# Nanobody swaps against a Micrococcaceae FCD domain-containing protein

Target sequence: MRRRLAIETYAAVQIDTQEETLTGLQSIVDQMRRAADVGVLQDVNELDLKFHELLVRSADSTHALQIWNNVQPRIRMQIYKLSARHSAIQDIPQEHQELVDAFRSNDKELIKERVKDHIIGSAQRLLSKENDSA

Starting nanobody, numbered sequentially like the target: QVQLQESGGGLVQAGGSLRLSCAAAGRTSGIYIVGWFRQAPGKEREFVGTMLLLLDRTYYADSVKGRFIISRDNAKNTVYLQMNSLKPEDTAVYYCAADGYNTRKGRSEDYWGQGTQVTVSS

Backbone model:
Amino acid sequence: MRRRLAIETYAAVQIDTQEETLTGLQSIVDQMRRAADVGVLQDVNELDLKFHELLVRSADSTHALQIWNNVQPRIRMQIYKLSARHSAIQDIPQEHQELVDAFRSNDKELIKERVKDHIIGSAQRLLSKENDSA
Amino acid sequence: QVQLQESGGGLVQAGGSLRLSCAAAGRTSGIYIVGWFRQAPGKEREFVGTMLLLLDRTYYADSVKGRFIISRDNAKNTVYLQMNSLKPEDTAVYYCAADGYNTRKGRSEDYWGQGTQVTVSS
């Protein structure tokens, strides 16, 4: 979690200068939405991982990419665990749409907040709801 | 910006097969979803199938699942719909569609072909 947050935030605050990256991220969200429409959670999860990989790659940092490669197996497991806890499969592409919207805002403080909420805040809220309802 | 043209429609007997082609021209590098739709006379346009280009993953309407296969040839910028075990109820105008991100307008857009007639006789 901590290393993931660091490298994704580092990439996200620089993204406003990279229209090709922003276009690529939006195309992944649109494909997530289509997979969610047909109810194929496995494909939503694979696209989720590809979204965050593209974000990290956009930083053009060998060090950030090495960290990503080291932590990716754990990130994949976290994505699959959290996706099973959503009340609606469409929440997943919607959460990623909110990230892309924040990236396009060119507001670095909003970007930092939204990346943190996405990685840490959403996971905490989902796990708290499941504990309460169990 | 993107132009789509369907071909391969025609008259076929029930139980037969047909392959439709959807050729894309123009700025095709931004396309990320392609799909097939159909419209029978007096009915609304209905979804047939779609392909997510990033995953090379296909999804189909229940009415065609197991009979229709979407494939592509990237070298020709062409998507295909292989239609097997055709039934009279498959009679319709078939349209291809593509979704792509338009960097000049800053939004996603969908593009449609003009359609090709498929008629399945009993």

All structures and binding effects here are computed, not measured, and may be mistaken.

## Step 1: G30L + Y32P

In the binder's CDR1, G30 has no steady contact, while Y32 touches target S27, D30 and Q31, hydrogen-bonding to D30. Would G30L + Y32P improve the binder?

Result: Probably not; it looks worse. P32 keeps S27 and Q31 but cannot make the hydrogen bond, and L30 finds no steady partner. Binder Y101 also loses target T23 and its bond to R104, which may add to the cost.

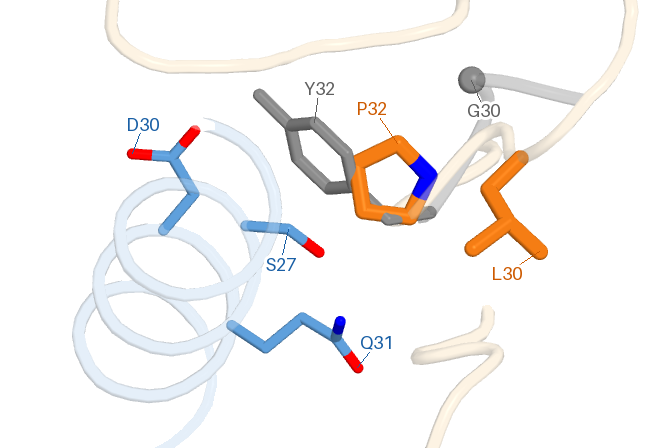
G30L + Y32P near target S27, D30 and Q31, with old side chains gray, new ones orange and target residues blue. Only one of the repeated predictions is pictured each time, with dashes for its possible hydrogen bonds; the text goes by what most predictions agree on, which may be fewer bonds.

## Step 2: L53F + Y59F

In CDR2, L53 grazes target Q31, while Y59 rests against target A35, V38 and V40 and hydrogen-bonds to D43. Does binding rise after L53F + Y59F?

Result: No, predicted binding falls sharply, and no reliable pose emerges. The missing tyrosine hydroxyl or the extra bulk at 53 could be responsible.

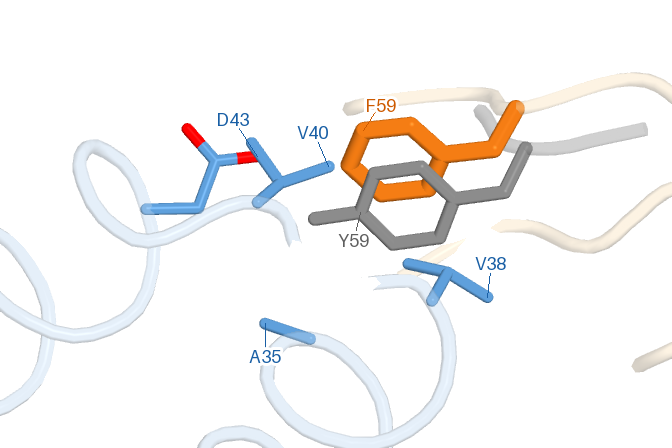
Y59F beside target A35, V38, V40 and D43.

## Step 3: K105R

K105, in CDR3, has no steady target contact. Is K105R worth ordering over the parent sequence, the best design so far?

Result: Predicted binding is about the same, so the parent stays. Arginine keeps the charge and likewise finds no partner.

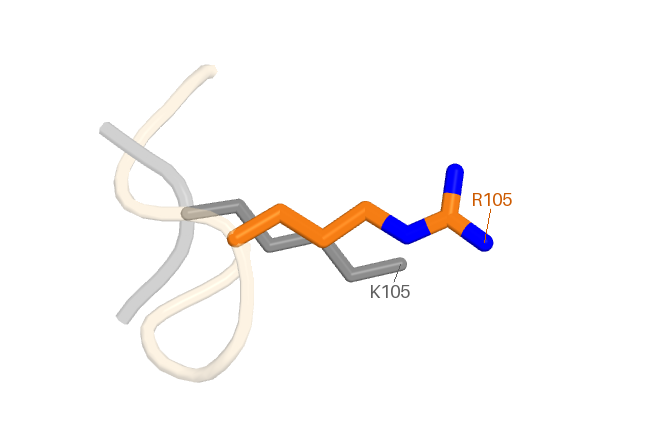
K105R, with no target residue close enough to draw.

## Step 4: R57H + Y59F

CDR2's R57 forms a salt bridge with target D43, which Y59 also hydrogen-bonds. Would R57H + Y59F make the binder better?

Result: Probably not; it looks far worse, and its placement is uncertain. Histidine is short and mostly neutral, and phenylalanine lacks a hydroxyl, so both links to D43 are likely lost.

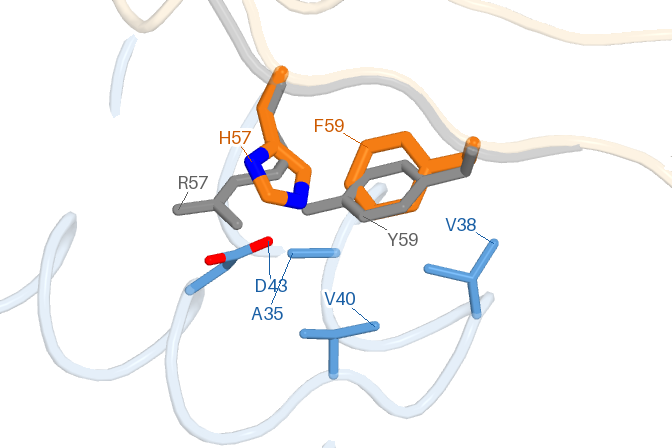
R57H + Y59F laid onto the earlier design's pose, near target A35, V38, V40 and D43.

## Step 5: Y32P + D99K

Y32 touches target S27, D30 and Q31, and CDR3's D99 forms a salt bridge with target R34. Does binding rise after Y32P + D99K?

Result: Yes, predicted binding rises greatly, and this becomes the parent sequence. P32 keeps S27 and Q31, while binder K99 and I33 now meet target D30. A positive charge near that acid may outweigh the lost bridge, though this step alone cannot separate the swaps.

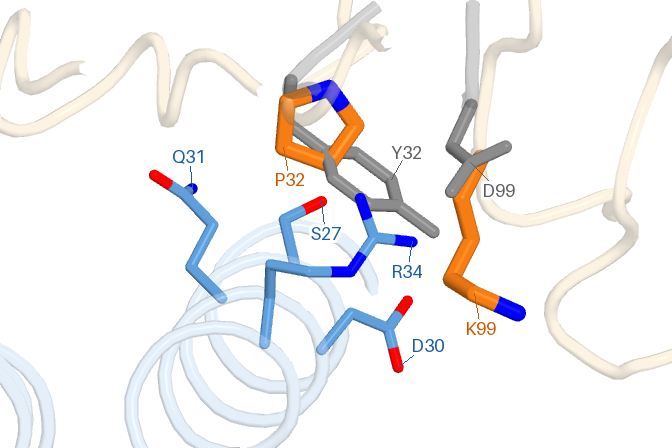
Y32P + D99K near target S27, D30, Q31 and R34.

## Step 6: L54P + Y59W

CDR2's L54 nestles against target I28, L47 and K50, its backbone bonding to Q31. Y59 covers target A35, V38 and V40 and bonds to D43. Should I order L54P + Y59W?

Result: Predicted binding is far worse, with no dependable pose. Proline may distort the loop, or tryptophan may be too large for the patch.

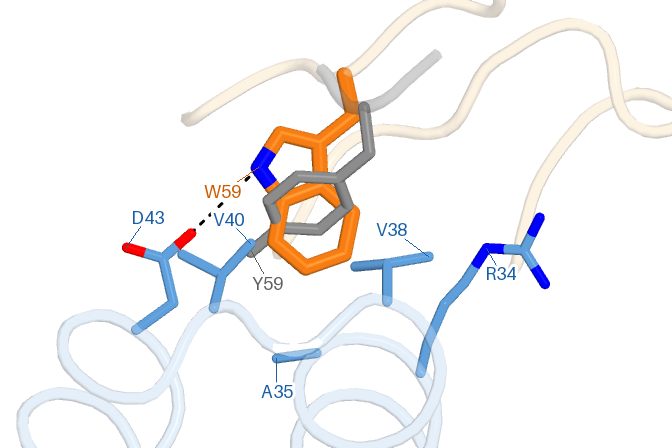
Y59W near target R34, A35, V38, V40 and D43.

## Step 7: L54D

L54 lies against target I28, L47 and K50. Would L54D improve the binder?

Result: Probably not; it looks worse. D54 hydrogen-bonds to target Q31 but leaves all three, and binder I33 loses its contacts too. A charged group seems poorly suited to this largely hydrophobic spot.

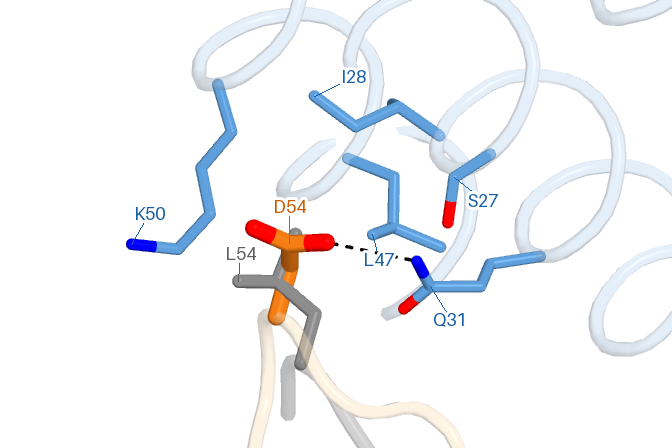
L54D near target S27, I28, Q31, L47 and K50.

## Step 8: G30L

Binder G30 now just brushes target S27. Does binding rise after G30L?

Result: Yes, it is predicted to rise, and G30L joins the parent sequence. L30 only grazes target T23 and S27, so contacts explain little. This design differs from the step 1 variant only by D99K, which points to lysine as important in this combination.

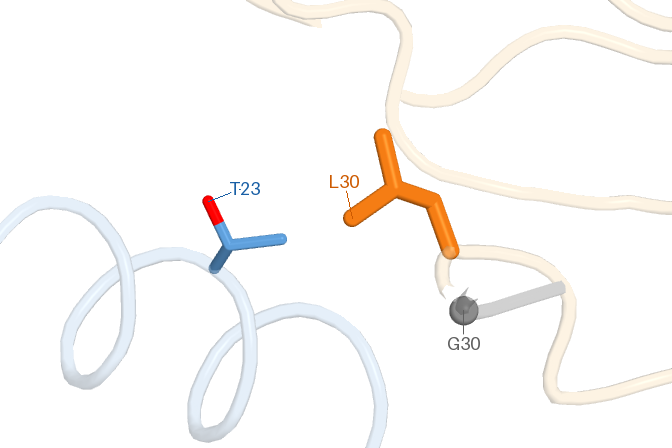
G30L near target T23.

## Step 9: I33K

CDR1's I33 sits against target D30, Q31 and R34. If I order I33K, should I expect better or worse binding?

Result: Far worse; modelling finds no convincing pose. Lysine may fit poorly here, or be repelled by R34.

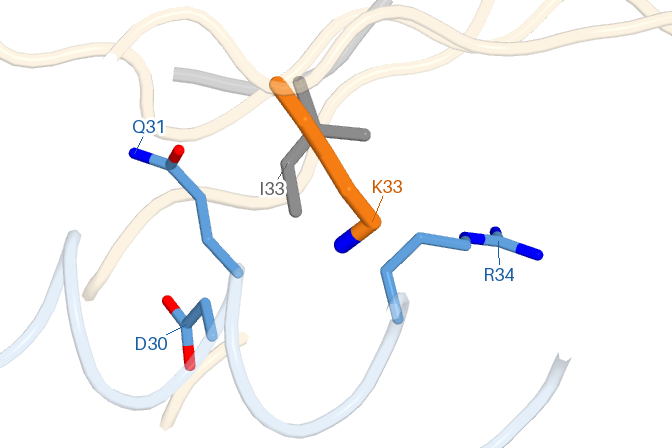
I33K near target D30, Q31 and R34.

## Step 10: S108N

CDR3's S108 hydrogen-bonds to target D30. Would S108N make the binder better?

Result: Probably not; it looks far worse. N108 keeps the bond, so the contacts leave the drop unexplained.

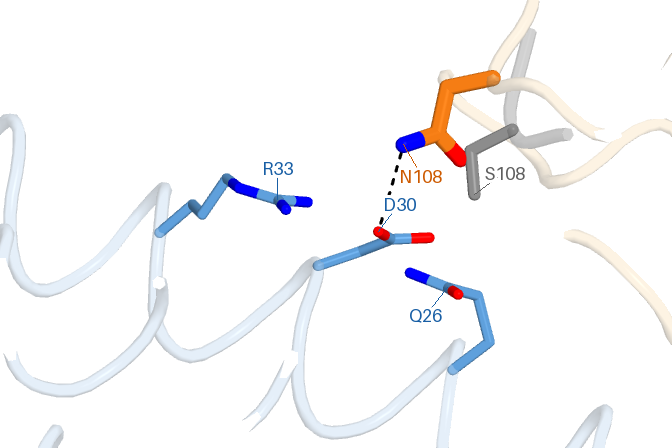
S108N near target Q26, D30 and R33.

## Step 11: L54V + Y59K

L54 reaches target I28, L47 and K50, and Y59 spans target A35, V38, V40 and D43. Does binding rise after L54V + Y59K?

Result: No, predicted binding falls steeply, and the pose is unresolved. Valine has less reach and lysine lacks a ring, so either hydrophobic patch may be left poorly covered.

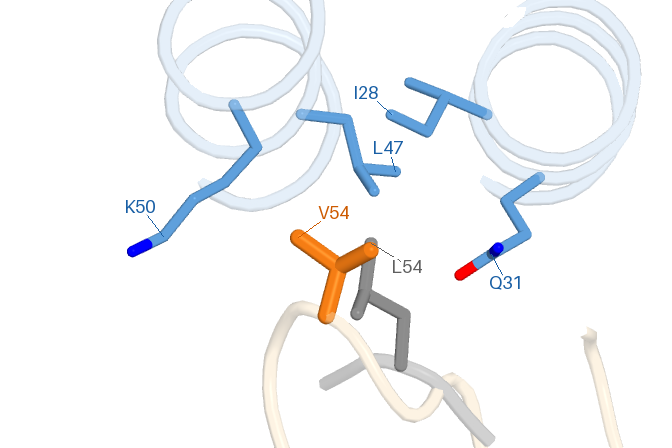
L54V near target I28, Q31, L47 and K50.

## Step 12: L55Y + Y59I

CDR2's L55 touches target D43, L47 and K50, while Y59 bonds to D43 and covers A35, V38 and V40. Is L55Y + Y59I worth ordering?

Result: Predicted binding is far worse. The pose shifts, with Y55 keeping only K50 and I59 only V40. Either change of shape may unseat CDR2.

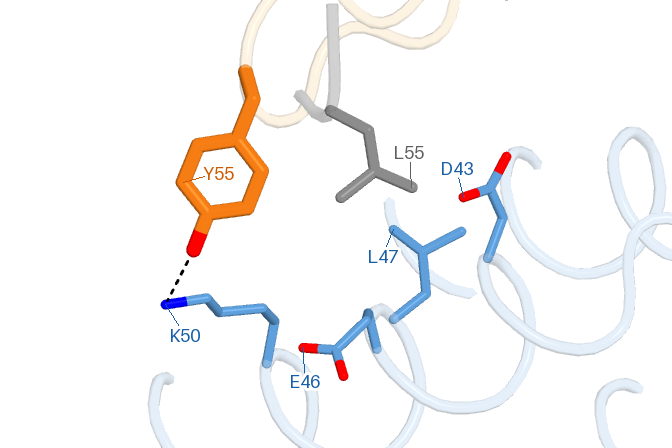
L55Y near target D43, E46, L47 and K50.

## Step 13: L30S + R107G

Binder L30 skims target T23 and S27, and CDR3's R107 has no steady partner. Would L30S + R107G improve the binder?

Result: Probably not; it looks worse. Neither new residue holds a contact, and binder L53 loses a backbone bond to target Q31. Either swap might loosen the loops.

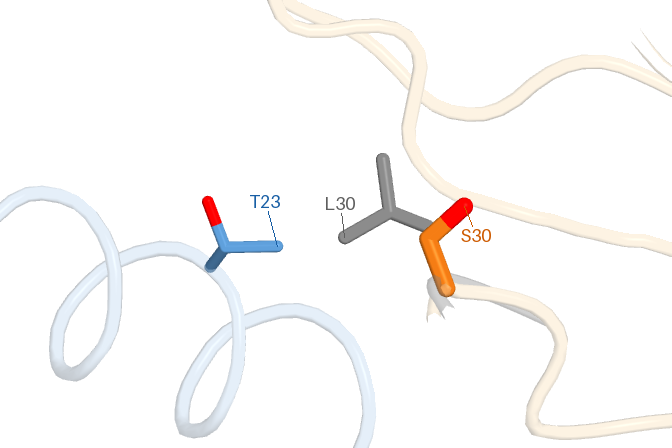
L30S near target T23.

## Step 14: L53A

L53 hydrogen-bonds to target Q31 through its backbone. Does binding rise after L53A?

Result: No, predicted binding falls. The bond survives, but the pose shifts and binder P32 leaves target S27 and Q31. Leucine may help position the loops.

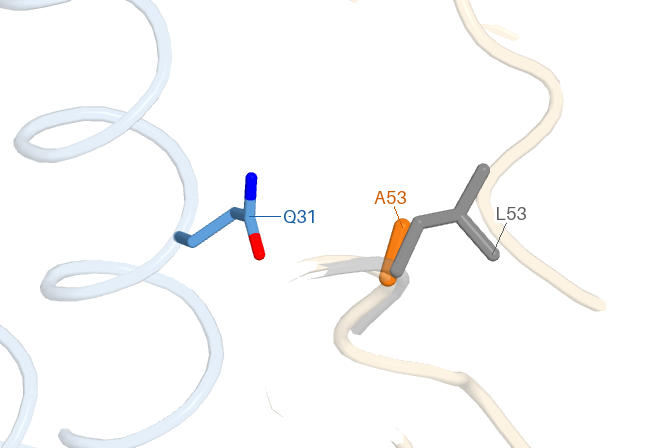
L53A near target Q31.

## Step 15: P32R

Binder P32 rests on target S27 and Q31. Would an order of P32R bind better or worse than the parent sequence?

Result: Worse; predicted binding drops. R32 keeps only S27, and binder L53 loses its bond to Q31. The long, flexible side chain may fit less snugly.

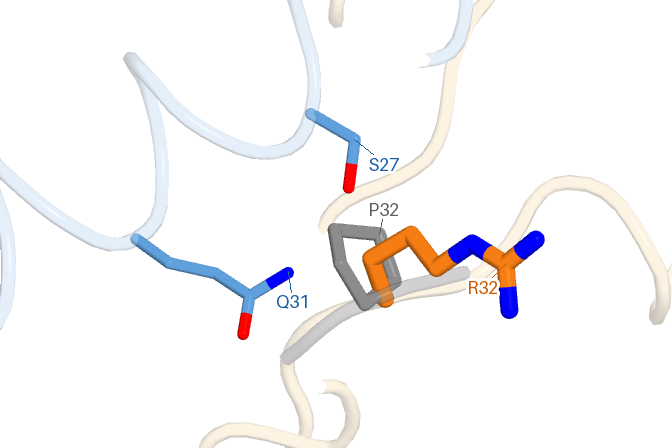
P32R near target S27 and Q31.

## What does this target want from a binder?

The best design carries G30L + Y32P + D99K and is predicted to bind far better than the start: QVQLQESGGGLVQAGGSLRLSCAAAGRTSLIPIVGWFRQAPGKEREFVGTMLLLLDRTYYADSVKGRFIISRDNAKNTVYLQMNSLKPEDTAVYYCAAKGYNTRKGRSEDYWGQGTQVTVSS

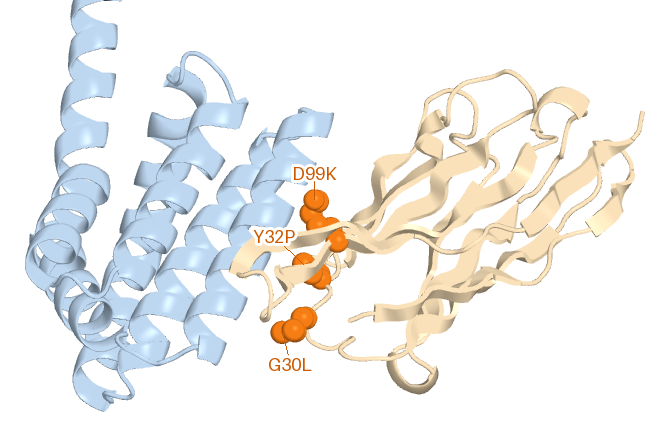
The final complex, with the target pale blue, the binder pale orange and changed side chains as orange spheres.

Along the target helix bearing S27, D30, Q31 and R34, the predictions favor nonpolar P32, I33 and L52 on the binder, with T50 bonding to R34. They favor positive K99 and small, polar S108 at target D30, and, in that setting, leucine at binder position 30. Binder Y101 adds contacts with target T23, Q26 and R104.

In CDR2, they favor keeping L53, with L54 and L55 against the patch around target L47 and K50. Binder R57 pairs with target D43, and Y59 supplies both a hydroxyl for D43 and a ring for A35, V38 and V40. Every variant replacing Y59 fares far worse, though each carries a second swap.

The predictions disfavor positive residues at binder positions 32 and 33, alanine at 53, aspartate at 54 and asparagine at 108.